The starting design was a nanobody modelled against the NIL domain from Sphingobacterium, lying across the target's β-strands and reaching an acidic loop beside them. None of these binders was made or assayed, so every structure and binding effect is a prediction.

Target sequence: MKARQVLIFKSSVKTKDKKNFLMQLLHAHLPQVQSATVDLDDEDSIFRVETEDCSVDLLTDFLRKHGIRIDFLARFIVA

Starting nanobody: QVQLVESGGALVQPGGSLRLSCAASGFTPGDFAMRWYRQAPGKEREWVAGIYIDGGITSYEDSVEGRFTISRDDARNTVYLQMNSLKPEDTAVYYCTKLVFDDRTMGFYEYWGQGTQVTVSS

Folding the sequences together gives this model.
């Protein structure tokens, strides 16, 4: 049984339009992302990802190619 | 259960310095961040600074950046706020918080201290 993970990032996503773009990218290209949110009210625009097997480096590199910077903050393993 | 105890608040002259401490007690897996907030009389509480438990990333509200420094002593489970070049507008009650991930709810709890008073006056 693969453990579920919660990955937390600081993000460059500062607007509702960029948040919508990010969600579309994840939906279209990264099915291993089970759930995602961005807190636009947070000073660091916290980006949260729930996944079983998405790589931090893969996600970071993919989003950078689409003009979205994220910086990894924490990983939490859940059952 | 986490308890947070702030200390170090005092009366200081403009241009002075203070160091606030926030000692955390109790054990909790899932530590994520520690932050400082402040609330002046008649104003909304505002975020001041934060540090993520990975030990490297800090962030600051614009009006304090360059004057305040947040740091963490892992061995003592304590977070500090070094406040330099204090101004009367820094007068507030300063609160320490801790964000902790709870794997049962998949959410964050935010624990709050009771606050320590900082007064900057000549």
């Amino acid at each position: 049984m693969k453990a579920r993970q919660v990955l937390i990032f600081k993000s460059s996503v500062k607007t509702k339009d960029k948040k919508n773009f990010l969600m579309q990218l994840l939906h279209a290209h990264l099915p291993q992302v089970q759930s995602a949110t961005v807190d636009l009210d947070d000073e660091d625009s916290i980006f949260r990802v729930e996944t079983e097997d998405c790589s931090v480096d893969l996600l970071t590199d993919f989003l950078r190619k689409h003009g979205i910077r994220i910086d990894f903050l924490a990983r939490f393993i859940v059952a | 259960q986490v308890q947070l105890v702030e200390s170090g608040g005092a009366l200081v002259q403009p241009g002075g310095s203070l160091r606030l401490s926030c000692a955390a007690s109790g054990f909790t897996p899932g530590d994520f961040a520690m932050r400082w907030y402040r609330q002046a009389p008649g104003k909304e509480r505002e975020w001041v600074a934060g540090i993520y438990i990975d030990g490297g990333i800090t962030s600051y509200e614009d009006s304090v950046e360059g004057r305040f420094t947040i740091s963490r002593d892992d061995a003592r489970n304590t977070v500090y706020l070094q406040m330099n070049s204090l101004k009367p507008e820094d007068t507030a009650v300063y609160y320490c918080t801790k964000l902790v991930f709870d794997d049962r709810t998949m959410g964050f709890y935010e624990y709050w201290g009771q606050g320590t008073q900082v007064t900057v006056s000549s």

Residues are numbered sequentially along each chain, not by an antibody scheme. The binder's F32 in CDR1, with F101, D103, M106 and F108 in CDR3, covered a largely nonpolar strand surface that included target V6, I8, F76 and V78. In CDR2, Y52 and I57 leaned against target L73. At the acidic loop, binder R35 formed a salt bridge with target D42, framework W47 rested against target E43, and binder Y52 and S59 hydrogen-bonded to target D44. Each step was made from, and compared with, the best design so far, called the baseline.

## Step 1: G30V and F101I

With G30V and F101I included, the binder was predicted to underperform the baseline. Binder G30 had only grazed target F76, whereas F101 had covered target V6, F76 and V78. The variant could not be placed reliably on the target. Losing the broad ring was a plausible cause, but the substitutions were not separated.

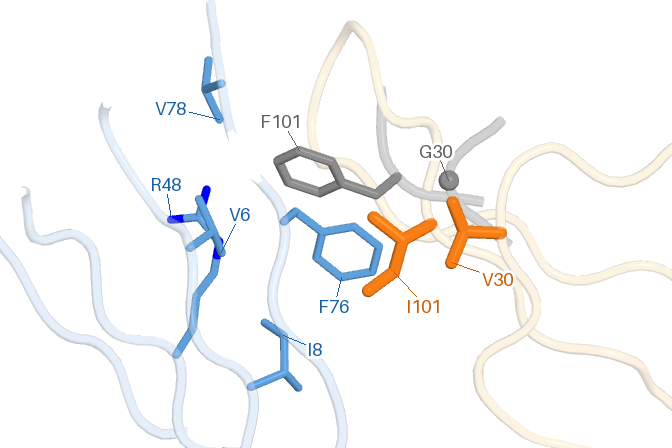
Binder F101I and G30V near target V6, F76 and V78, with old side chains in gray, new ones in orange and target residues in blue. Here and below, any dashes link polar atoms that lie close in one sampled model; the text goes by what most predictions agree on, which may be fewer bonds.

## Step 2: Y52F

As for Y52F, the modelled binder held the target more loosely. This CDR2 tyrosine had hydrogen-bonded to target D44 while lying against I46 and L73. Phenylalanine kept the ring yet gave no dependable binding arrangement, suggesting that the hydroxyl helped anchor the binder at the acidic loop.

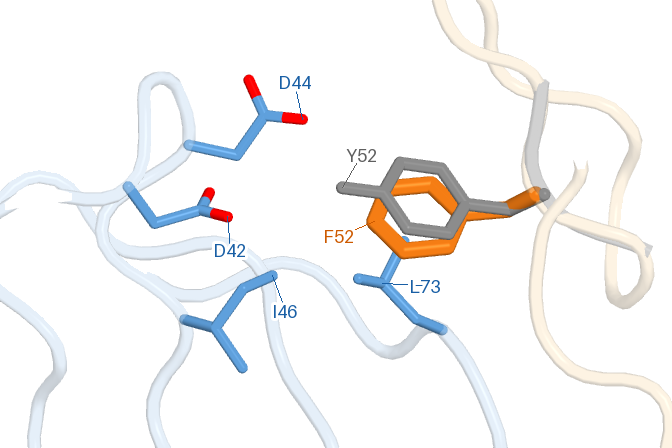
Binder Y52F, laid onto the earlier design's pose, beside target D42, D44, I46 and L73.

## Step 3: F101Y and F108R

The main point about F101Y with F108R was that the pair weakened the predicted interaction. In CDR3, F101 had met target V6, F76 and V78, and F108 had met target I8 and F76. The new contacts were uncertain. A hydroxyl or a positive charge would be costly to bury on this nonpolar surface, so either could have been responsible.

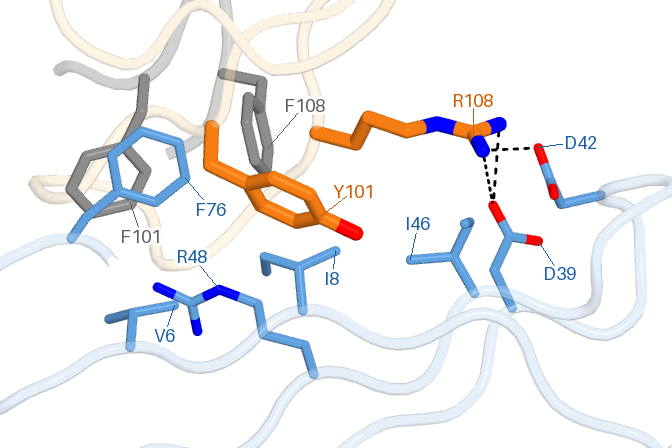
Binder F101Y and F108R among target residues including V6, I8, R48 and F76.

## Step 4: D54V and I57T

Together, D54V and I57T made the nanobody bind worse in the model. Within CDR2, D54 had brushed target F72 and L73, and I57 had rested against that same leucine. No clear placement emerged for the variant. The smaller, more polar threonine may have covered the leucine poorly, although the valine could also have contributed.

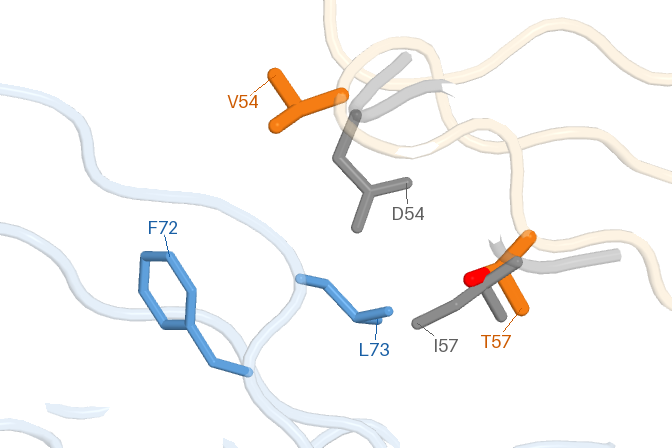
Binder I57T and D54V beside target F72 and L73.

## Step 5: M106L and E110A

It appeared that M106L with E110A left predicted affinity higher. Like the methionine, binder L106 touched target E50 and V78 and hydrogen-bonded through its backbone to target R48, but it also reached target V6. Binder position 110, also in CDR3, made no lasting contact before or after. Branched leucine may have fitted the nonpolar patch better, though the gain belonged to the pair. Both substitutions entered the baseline.

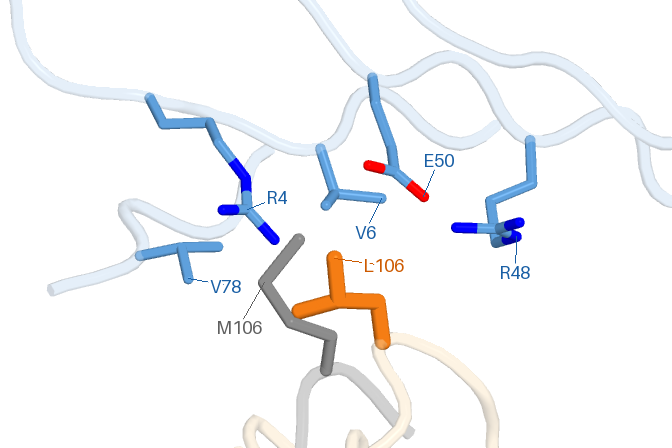
Binder M106L with target R4, V6, R48, E50 and V78.

## Step 6: L106Q

As long as it carried L106Q, the binder was expected to fall far short of the baseline. The leucine had sat against target V6, E50 and V78, while the glutamine variant had no trustworthy placement. Glutamine could still offer a backbone hydrogen bond to target R48, so the likelier problem was a polar amide beside the valines.

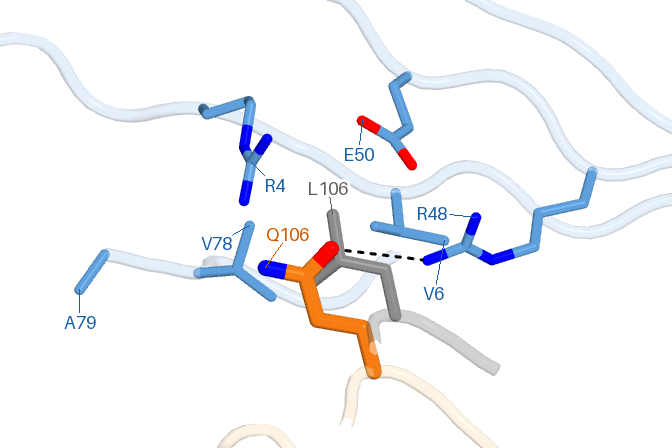
Binder L106Q near target V6, R48, E50 and V78.

## Step 7: S59D

In the case of S59D, computed binding was much looser. The CDR2 serine had hydrogen-bonded to target D44. The variant's contacts could not be established, but aspartate would ordinarily be unable to donate that bond and would probably repel the target's carboxylate.

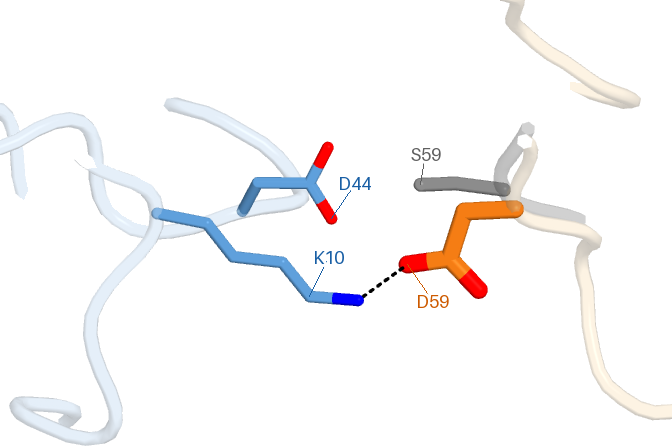
Binder S59D beside target K10 and D44.

## Step 8: F32L and L106N

The combined effect of F32L and L106N was to weaken the predicted interaction greatly. Binder F32 had spanned target I8, L73, A74 and F76, and binder L106 had covered target V6 and V78. The model found no convincing complex. Shrinking the former side chain and making the latter polar could each have cost nonpolar contact, and their shares remained unknown.

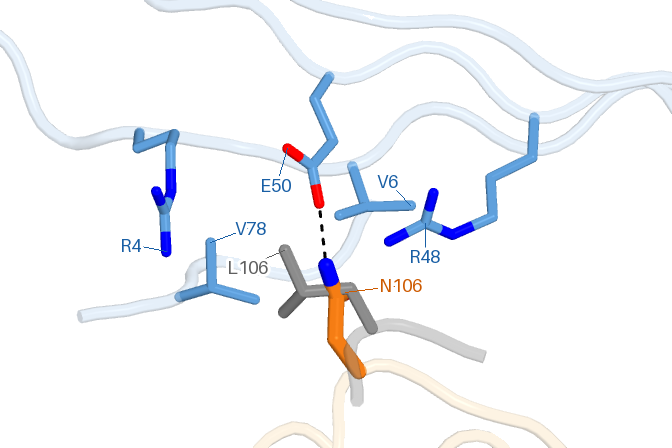
Binder L106N with target R4, V6, R48, E50 and V78.

## Step 9: F108N

F108N made the nanobody a far poorer binder in the calculation. The CDR3 ring had lain against target I8 and F76, and without it the binder's position was unresolved. A short, polar asparagine presumably could not fill the space the ring had occupied.

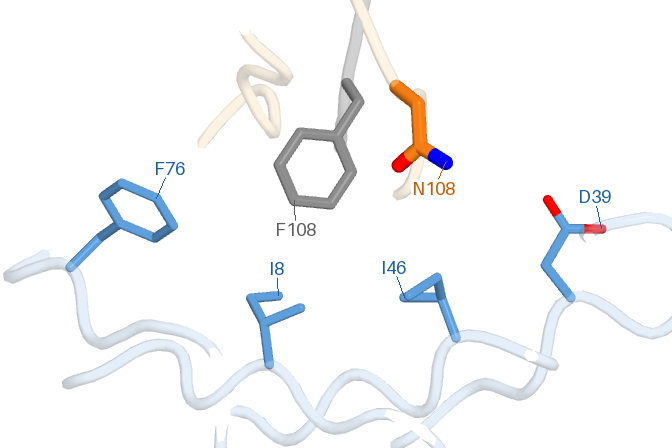
Binder F108N near target I8, D39, I46 and F76.

## Step 10: F101A and L106D

F101A with L106D seemed to leave predicted affinity much lower. Both original CDR3 side chains had contacted target V6 and V78, and the variant yielded no reliable pose. Alanine removed most of one side chain, while aspartate would have put a negative charge near target E50. Either change might explain the loss.

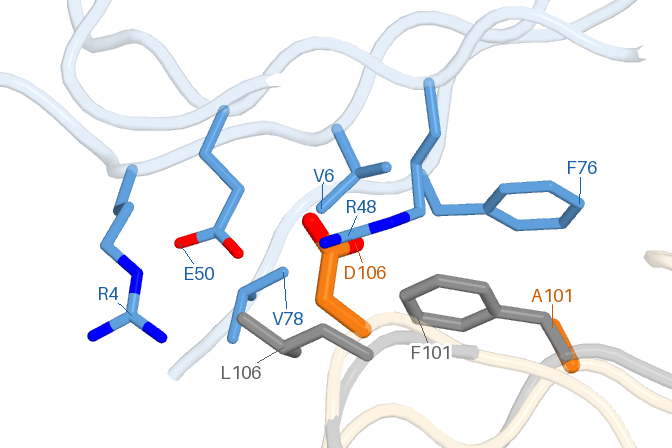
Binder L106D and F101A, laid onto the earlier design's pose, near target V6, E50, F76 and V78.

## Step 11: S59I

With S59I in place, the binder was predicted to trail the baseline by a wide margin. Isoleucine lacked the hydroxyl that had bonded to target D44, and its own contacts were indeterminate. Since both an acidic and a bulky nonpolar replacement fared badly, this position appeared to need a small hydrogen-bond donor.

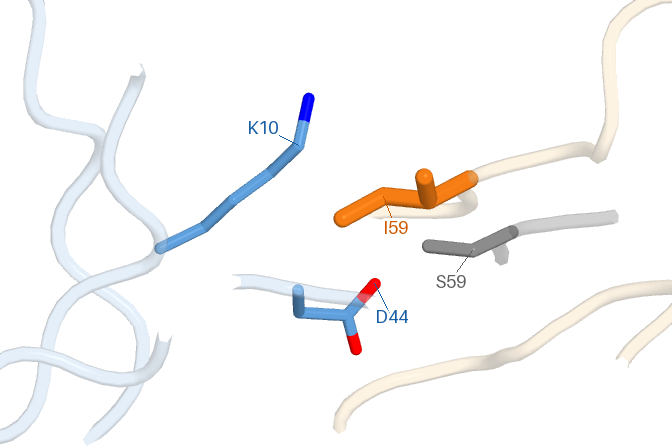
Binder S59I beside target K10 and D44.

## Step 12: G30A

As for G30A, the modelled binder held the target about as tightly as the baseline. The added methyl in CDR1 turned a glancing approach to target F76 into a steady contact. That contact brought no evident benefit, and glycine was retained.

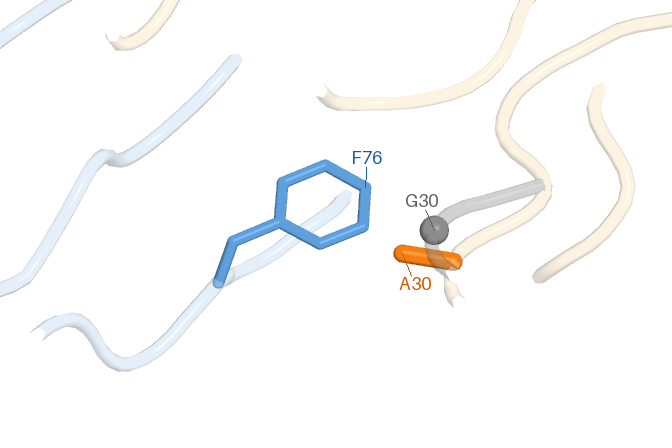
Binder G30A beside target F76.

## Step 13: F108I

The essential result for F108I was a much weaker predicted interaction. Isoleucine still touched target I8 but no longer reached F76. Elsewhere, binder Y52 lost contact with target I46, binder S59 lost its hydrogen bond to target D44, and binder L106 parted from target V6. Nonpolar character alone thus seemed insufficient at position 108, where the flat ring may have helped seat the wider interface.

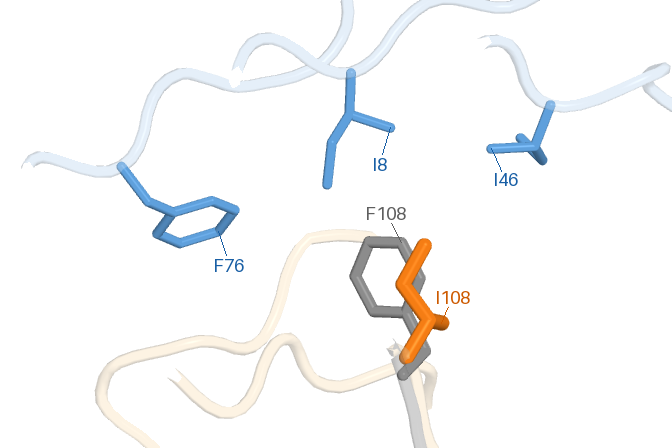
Binder F108I with target I8, I46 and F76.

## Step 14: D31T

D31T made the nanobody bind far worse in the model. This CDR1 aspartate had only skimmed target F76, yet the variant could not be positioned with any certainty. The contacts did not explain so large an effect, though a change in the loop carrying binder F32 was one possibility.

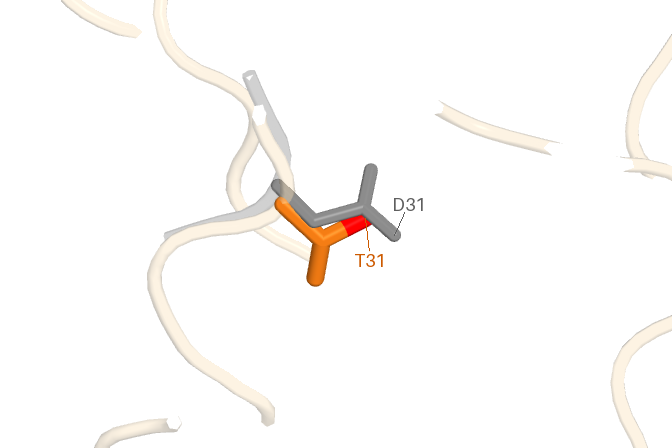
Binder D31T, with no target residue close enough to be drawn.

## Step 15: G55T

It appeared that G55T raised the expected affinity. Glycine at this CDR2 position had made no persistent contact, whereas threonine settled against target L73. Its methyl group may have extended the cover that binder F32, Y52 and I57 already gave that leucine. G55T was carried forward into the baseline.

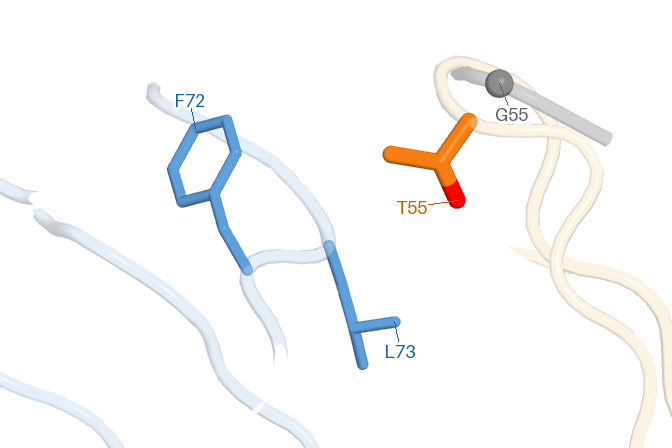
Binder G55T beside target F72 and L73.

## Step 16: T55E

So long as T55E was present, the binder was predicted to underperform the baseline. Glutamate kept the contact with target L73 and added one with F72, so touching more of the target was not enough. A carboxylate beside these nonpolar side chains probably paid a price for shedding water, and threonine stayed.

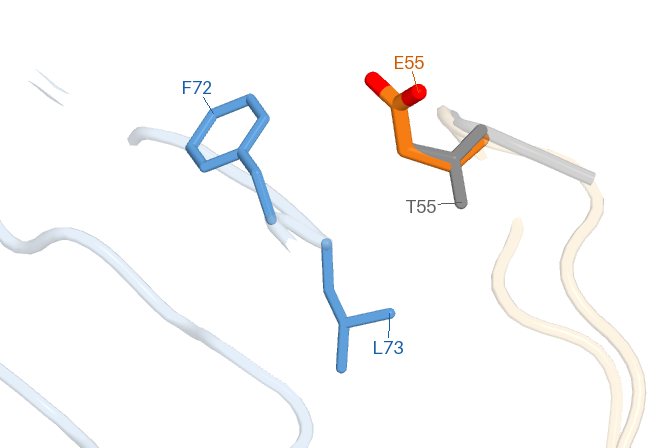
Binder T55E beside target F72 and L73.

## Step 17: T55I and F101Y

For T55I with F101Y, computed binding was far looser. Binder T55 had rested on target L73, and binder F101 on target V6, F76 and V78, but the variant had no well-defined placement. F101Y had also featured in step 3, hinting that a hydroxyl suited this patch poorly. It was never tried alone, however, and the isoleucine might have been harmful too.

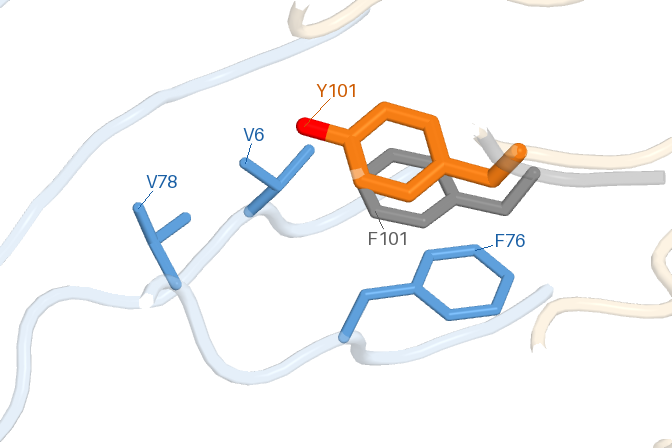
Binder F101Y with target V6, F76 and V78.

## Step 18: D54Q

The point to note about D54Q was that it strengthened the predicted interaction. The CDR2 aspartate had made only marginal contact with target L73 and A74. Glutamine lay against A74 and hydrogen-bonded to the backbone of target R75, probably helped by its longer reach and neutral amide. Neighbouring binder T55 gained contact with target F72 and a hydrogen bond to the backbone of target L73.

In exchange, binder F108 lost contact with target F76, and binder Y52 lost its close packing against target D44 while keeping the hydrogen bond. D54Q was kept.

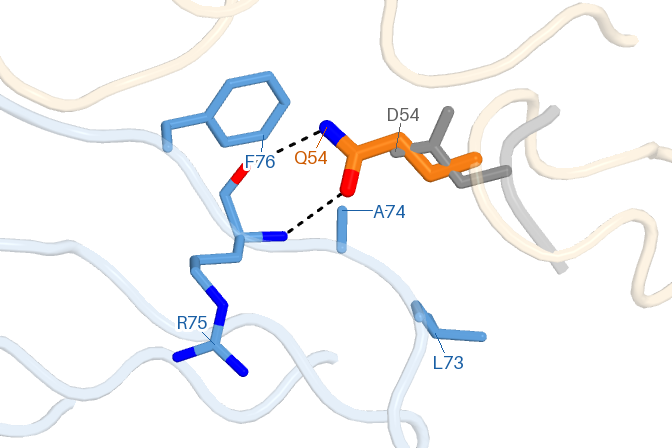
Binder D54Q with target L73, A74, R75 and F76.

## The resulting design

The best design of the series carried D54Q, G55T, M106L and E110A. It was predicted to bind far better than the start, and its interface was modelled with confidence.

Final nanobody: QVQLVESGGALVQPGGSLRLSCAASGFTPGDFAMRWYRQAPGKEREWVAGIYIQTGITSYEDSVEGRFTISRDDARNTVYLQMNSLKPEDTAVYYCTKLVFDDRTLGFYAYWGQGTQVTVSS

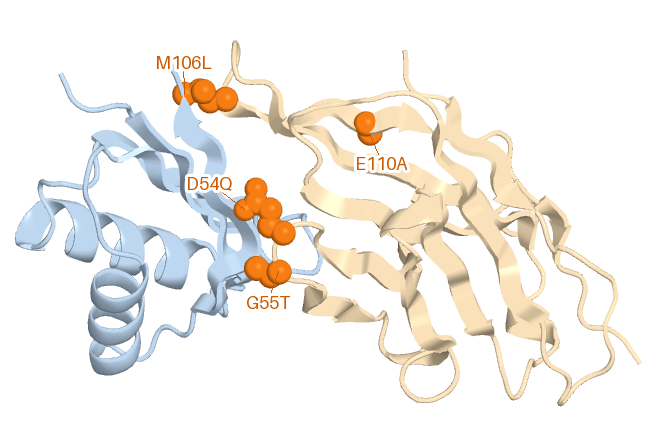
The whole final complex, with the target in pale blue, the binder in pale orange and the side chains that differ from the start as orange spheres.

The predictions favored large nonpolar side chains over the target's strands: phenylalanine at binder positions 32, 101 and 108, and leucine at 106. The evidence was clearest for F108 and L106, since F32 and F101 were replaced only alongside other residues. At the acidic loop, they favored the hydroxyls of binder Y52 and S59 facing target D44. Binder R35 and W47 kept their contacts with that loop but were never varied.

Along target F72 to R75, the preferred arrangement was neutral, hydrogen-bonding Q54 and T55 on the binder, able to meet both side chains and backbone, with nonpolar I57 alongside. The predictions argued against polar or smaller replacements in the nonpolar CDR3 cluster, negative charge at binder positions 55 or 59, removal of either hydroxyl facing target D44, and assuming that a lightly engaged residue such as binder D31 was free to change.